The target is a tetratricopeptide repeat-containing protein from Betaproteobacteria.

Target sequence: MDLLHFDPEPLYFDDPLPEGVLALLEAAGERYGEAEAETLLEQAHAAAPDHLMVLVARYRYFFYRHRLAEADAVVWQAVAVVAARLGLPADGRGLDEERIAAAAQRSMTLTRFYLSALKAAAYVRLRRGETAGAVRLLETLVRVDQADRLGGQALLHIAHNRQSEEAGELAELDH

Starting nanobody, numbered sequentially along its chain: QVQLVESGGGLVQPGRSLRLSCAASGYKIGLSVNAWYRQAPGKQRELVASIDDFLGTDYADSVKGRFTISRDNGKNTVYLQMNSLKPEDTAVYYCNVGGTRYWGQGTQVTVSS

Every structure and every effect on binding here is a computed prediction, not a measurement.

## Round 1: position 52

After swapping aspartate 52 to tyrosine, is the binder predicted to bind more or less avidly? Far less avidly, it seems. In CDR2, Asp52 forms a salt bridge with the target's Arg60. Tyrosine removes the charge and adds bulk, either of which may explain why no reliable binding arrangement emerges.

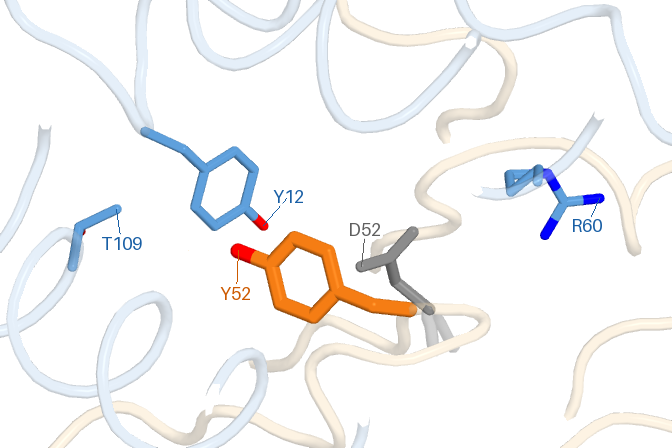
Aspartate 52 to tyrosine near target Tyr12, Arg60 and Thr109, with the old side chain gray, the new orange and target residues blue. Each close-up shows one of several predicted models, with close polar atoms joined by dashes; the description keeps to bonds found in a majority of the models.

## Round 2: position 96

Does swapping asparagine 96 to aspartate weaken predicted binding? Yes, greatly. Asn96 in CDR3 has no consistent contact with the target, yet the variant cannot be placed with confidence. The contacts do not explain this.

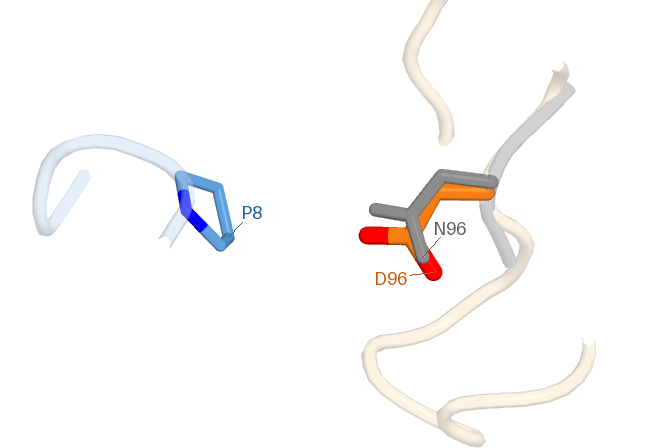
Asparagine 96 to aspartate, overlaid on the earlier pose, near target Pro8.

## Round 3: position 55

Might you tell me whether leucine 55 to isoleucine makes a weaker binder? Yes, weaker in the prediction. Leu55 in CDR2 rests against target Leu11, Tyr12 and Phe113, and its backbone hydrogen-bonds to Arg112. Isoleucine gives no dependable pose. It is just as hydrophobic, so its branching beside the backbone may be the problem.

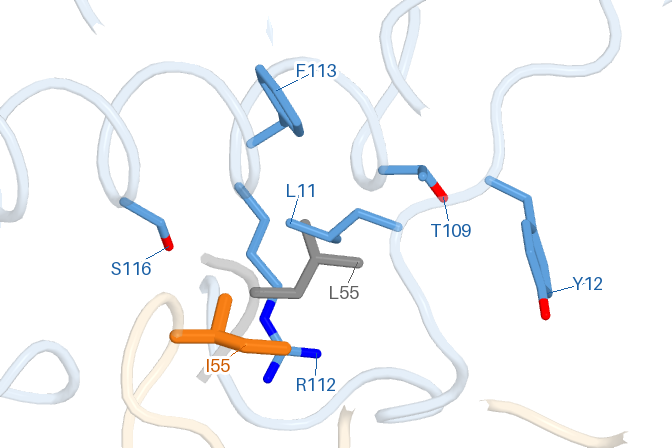
Leucine 55 to isoleucine, with target Leu11, Tyr12, Arg112 and Phe113.

## Round 4: position 27

Would one expect the tyrosine 27 to glutamine variant to bind less well than the working design, still the starting sequence? Yes, much weaker binding is expected. Tyr27 in CDR1 lies against the target's Gly29, while the variant finds no convincing placement. Glycine leaves helix backbone exposed, which a flat ring probably covers better than a flexible polar chain.

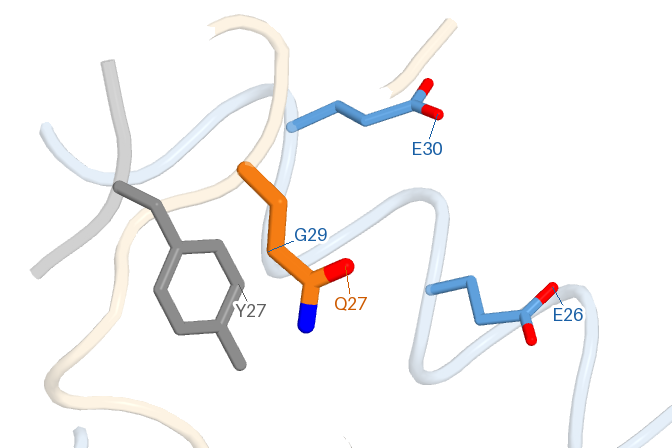
Tyrosine 27 to glutamine, with target Glu26, Gly29 and Glu30.

## Round 5: positions 56 and 100

After glycine 56 to aspartate and threonine 100 to histidine, is modelled binding more or less avid? Apparently neither. Gly56 in CDR2 only grazes target Arg112, and Thr100 in CDR3 grazes Asp7. The variant docks differently, with Asp56 forming a salt bridge to target Lys119 and His100 brushing Pro8 and Glu9. The new charge pair comes with no net gain, and neither swap is kept.

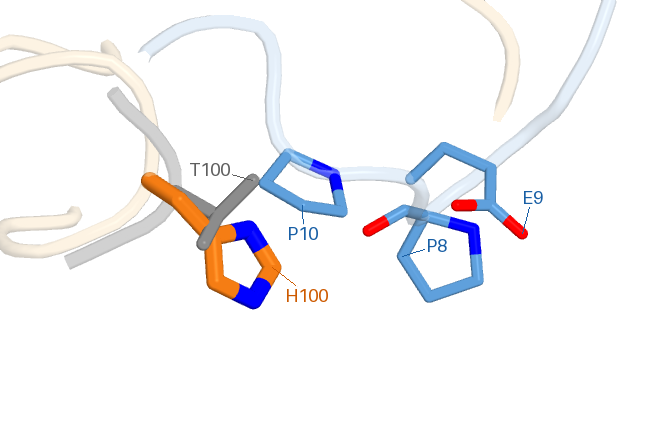
Threonine 100 to histidine, overlaid on the new pose, with target Pro8, Glu9 and Pro10.

## Round 6: position 55

Does leucine 55 to tyrosine make the binder weaker? No, it is predicted to be far stronger, and this becomes the working design. Tyr55 keeps leucine's contacts with target Leu11 and Phe113 and adds Ser116, giving up Tyr12 and the backbone bond to Arg112. A broad ring, without isoleucine's early branch, plausibly fits this largely hydrophobic patch better.

The binder also shifts. Its Lys28 gains a backbone-to-backbone hydrogen bond with target Gly29, its Leu47 meets Phe6, and its Leu31 leaves Arg60 and reaches Tyr61, while its Asn73 loses a hydrogen bond to Tyr64. Some of the benefit may come from this reseating.

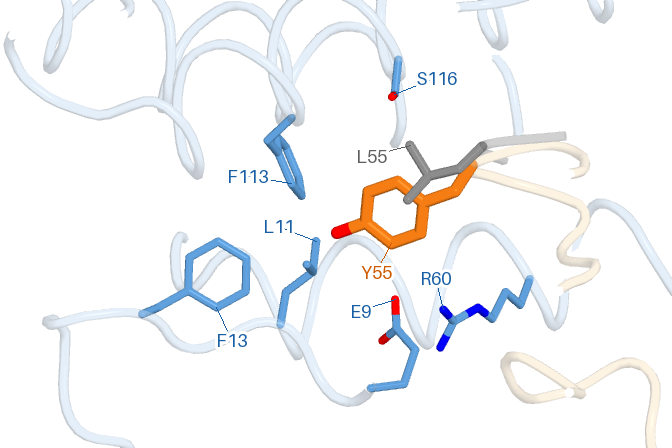
Leucine 55 to tyrosine, overlaid on the new pose, with target Leu11, Phe113 and Ser116.

## Round 7: position 26

Could you tell me whether glycine 26 to serine weakens the binder? Not weaker, just equivalent by computation. Either residue at this CDR1 position only skims the target's Glu30, so the hydroxyl seems to add little. Gly26 stays.

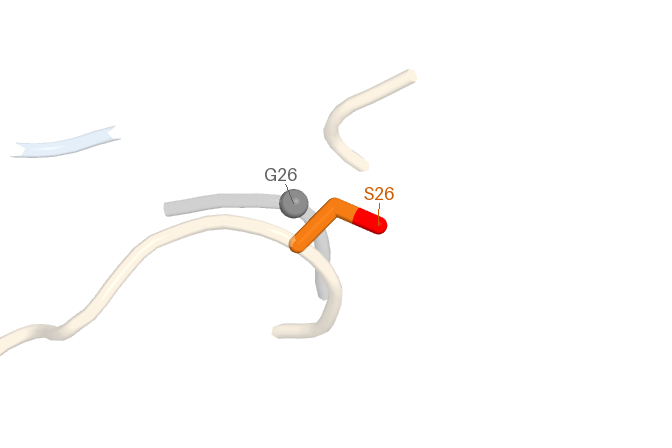
Glycine 26 to serine, with no target residue close enough to draw.

## Round 8: position 101

Would one anticipate poorer binding from arginine 101 to tyrosine? Yes, far poorer binding is anticipated. Arg101 in CDR3 forms salt bridges with target Glu26 and Glu30. Tyrosine leans on Leu22 and Glu26 but cannot pair with their neighbourhood's negative charges, the likely cost. Binder Val2 gains contact with target Glu30, while binder Leu47 and Asp58 lose Phe6.

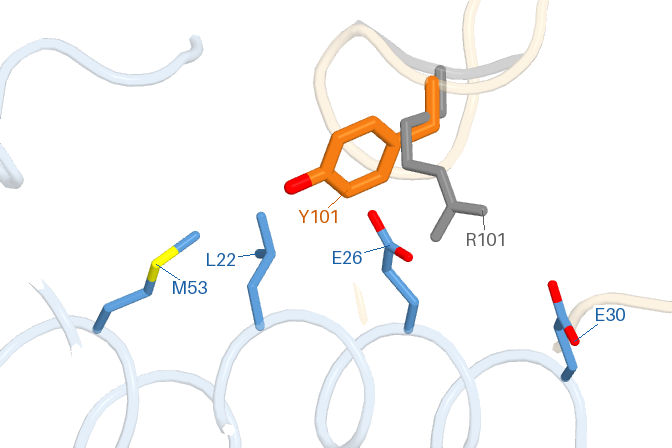
Arginine 101 to tyrosine, with target Leu22, Glu26 and Glu30.

## Round 9: position 102

With tyrosine 102 swapped to glutamate, is predicted binding more or less avid? Much less avid, it seems. Tyr102 in CDR3 hydrogen-bonds to the target's Glu30, and the variant has no trustworthy pose. Replacing a hydrogen-bond donor with an acid probably sets two negative charges against each other.

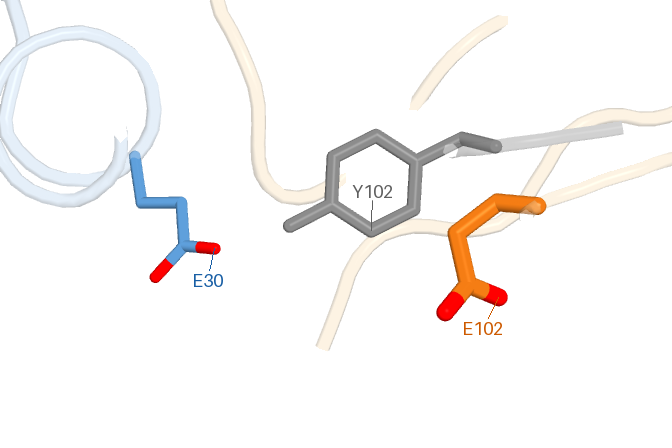
Tyrosine 102 to glutamate, overlaid on the earlier pose, near target Glu30.

## Round 10: positions 30 and 31

Do glycine 30 to isoleucine and leucine 31 to alanine make a weaker binder? No, a stronger one is predicted, and both CDR1 swaps join the working design. Gly30 hardly reaches target Arg60 and Tyr64, whereas Ile30 nestles against Tyr32 and Tyr64. Leu31 contacts target Gly29, Tyr61 and Tyr64, whereas Ala31 meets just Tyr32. Elsewhere, binder Val2 gains target Glu30, Asp58 loses Phe6, and Asn73 loses Tyr64.

Moving hydrophobic bulk one position along may suit the target's tyrosine rings, but neither swap can be credited alone.

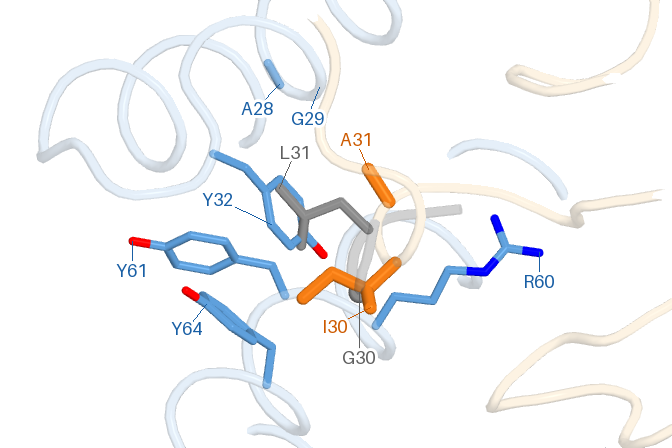
Glycine 30 to isoleucine and leucine 31 to alanine, with target Gly29, Tyr32, Tyr61 and Tyr64.

## Round 11: positions 27 and 54

I wonder, do tyrosine 27 to histidine and phenylalanine 54 to asparagine weaken the binder? Yes, drastically in the prediction. Tyr27 covers target Gly29 and Glu30, and Phe54 in CDR2 sits among target Val56, Tyr59, Phe113, Ser116, Ala117 and Ala120. The variant has no credible docking. Small, polar asparagine should fill that mostly nonpolar pocket poorly, though histidine may share the blame.

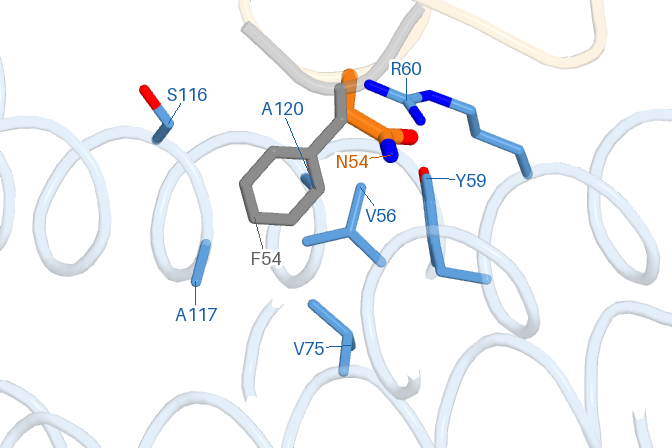
Phenylalanine 54 to asparagine, overlaid on the earlier pose, with target Val56, Tyr59, Ala117 and Ala120.

## Round 12: position 33

Should valine 33 to isoleucine bind less well than the working design? No, comparable binding is expected. Val33 in CDR1 is in marginal contact with target Leu11 and Arg60, while the longer isoleucine settles against Leu11 and Tyr12. The extra packing brings no clear benefit, and valine stays.

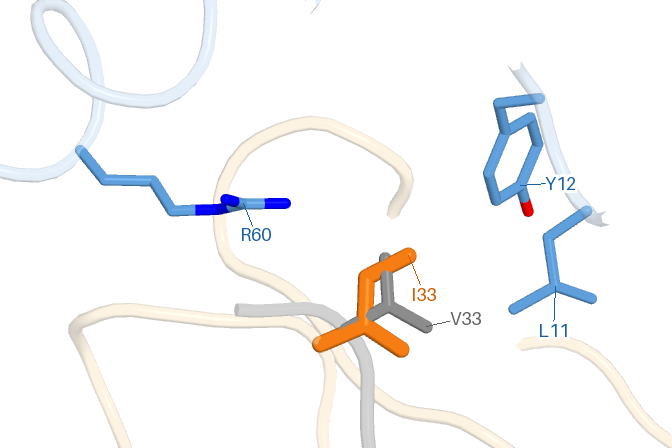
Valine 33 to isoleucine, with target Leu11, Tyr12 and Arg60.

## Round 13: position 31

After alanine 31 to proline, is the binder modelled as more or less avid? Far less avid. Proline adds target Arg60 and Tyr64 to alanine's contact with Tyr32, but the binder shifts. Its Lys28 loses the backbone bond to target Gly29, Ile30 loses Tyr32, and Val2 loses Glu30. Proline's rigid backbone may distort CDR1, costing its neighbours more than it gains.

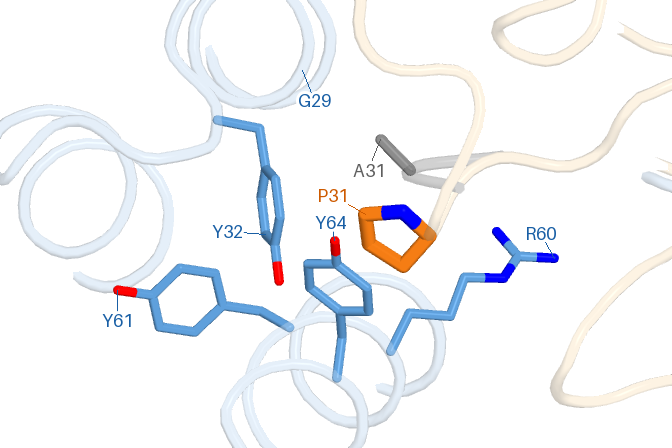
Alanine 31 to proline, with target Tyr32, Arg60 and Tyr64.

## Round 14: positions 32 and 101

Do serine 32 to tyrosine and arginine 101 to tyrosine weaken predicted binding? Yes, they do. Ser32 in CDR1 grazes target Arg60, and its replacement only brushes Leu25, Glu26, Gly29 and Arg60. Position 101 trades its salt bridge with target Glu26 for contact with Leu22, and binder Val2 and Tyr102 lose Glu30.

Binder Ala31 gains a backbone bond to target Arg60, and Asp61 a salt bridge to Arg149, evidently without compensating. Round 8 makes the missing arginine the likelier cause.

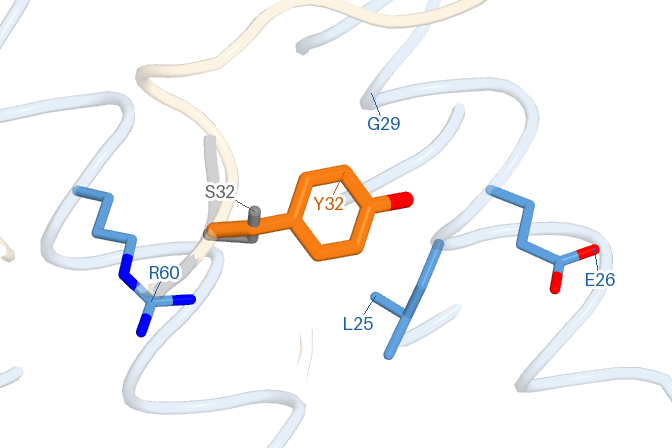
Serine 32 to tyrosine, with target Leu25, Glu26, Gly29 and Arg60.

## Round 15: position 57

Might you say whether threonine 57 to glutamate gives a weaker binder? Not weaker; the prediction is about equal. Neither residue holds a lasting contact from this CDR2 position, which may explain the tolerance. Binder Val33 gains target Tyr12, and binder Asp61 pairs with Arg149, to no clear advantage. Thr57 stays.

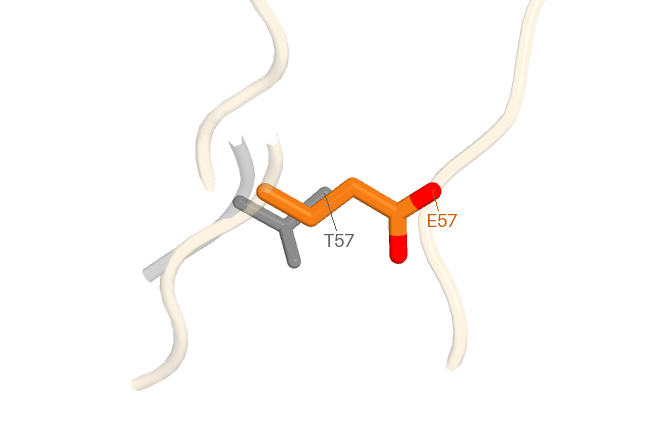
Threonine 57 to glutamate, with no target residue within drawing range.

## Round 16: positions 32 and 102

Would one expect serine 32 to phenylalanine with tyrosine 102 to histidine to bind less well? Yes, weaker binding is expected. Where serine skims target Arg60, Phe32 presses against Leu25 and Glu26. However, His102 lacks tyrosine's hydrogen bond to target Glu30 and merely grazes Glu26, and binder Leu47 loses Pro8. The lost bond may outweigh the new packing, though the swaps cannot be separated.

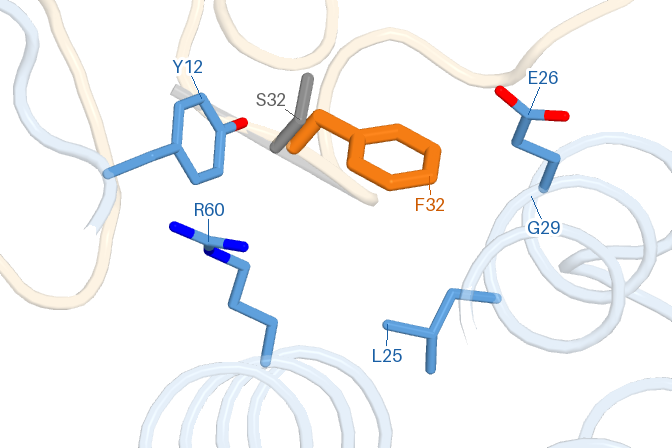
Serine 32 to phenylalanine, with target Leu25, Glu26 and Arg60.

## Round 17: position 27

After tyrosine 27 to serine, is predicted binding more or less avid? Much less avid, it seems. Tyrosine lies across target Gly29 and Glu30, whereas serine keeps no stable contact and the binder docks differently. As with glutamine, losing the large ring appears costly.

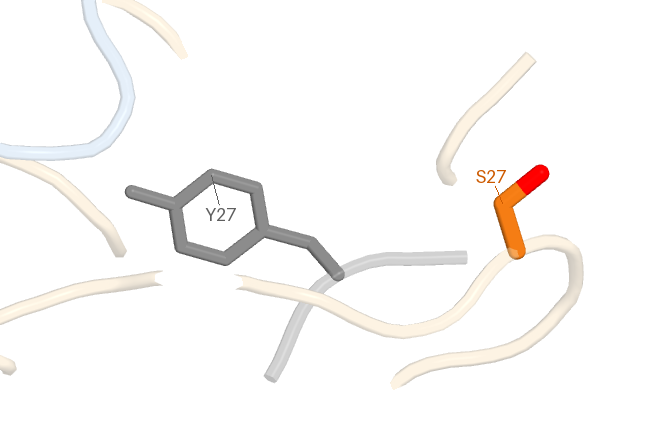
Tyrosine 27 to serine, overlaid on the new pose, with no target residue near enough to show.

## What the predictions favor

The best design carries leucine 55 to tyrosine, glycine 30 to isoleucine and leucine 31 to alanine. It is predicted to bind far better than the start, with moderate confidence in the modelled interface.

Its sequence: QVQLVESGGGLVQPGRSLRLSCAASGYKIIASVNAWYRQAPGKQRELVASIDDFYGTDYADSVKGRFTISRDNGKNTVYLQMNSLKPEDTAVYYCNVGGTRYWGQGTQVTVSS

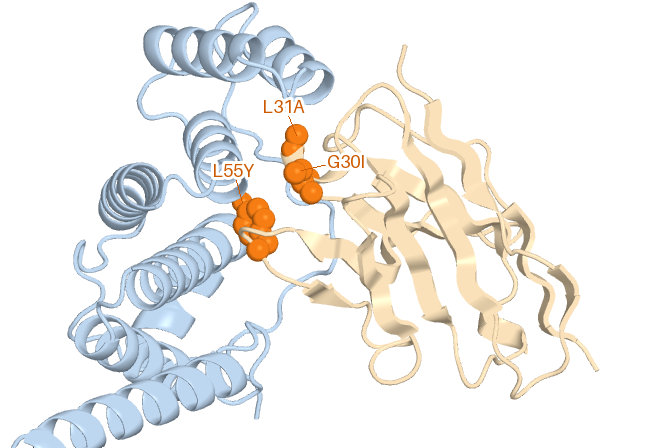
The whole final complex, with the target pale blue, the binder pale orange and the changed side chains as orange spheres.

The predictions favor aromatic rings at three binder positions: Tyr27 over target Gly29 and Glu30, Tyr55 against Leu11, Phe113 and Ser116, and, judging mainly from its contacts, Phe54 in the pocket between Val56 and Ala120. They also favor hydrophobic Ile30 paired with small Ala31 beside the target's tyrosines.

The polar anchors need matching partners: acidic Asp52 for target Arg60, basic Arg101 for Glu26, and the donor Tyr102 for Glu30. The changes tried at binder positions 26, 33, 56, 57 and 100 make little difference.

The predictions argue against smaller polar residues at 27, proline at 31, isoleucine at 55, acids at 96 or 102, and trading either charged anchor for tyrosine. Added contacts seem worth little when they come at the expense of these anchors.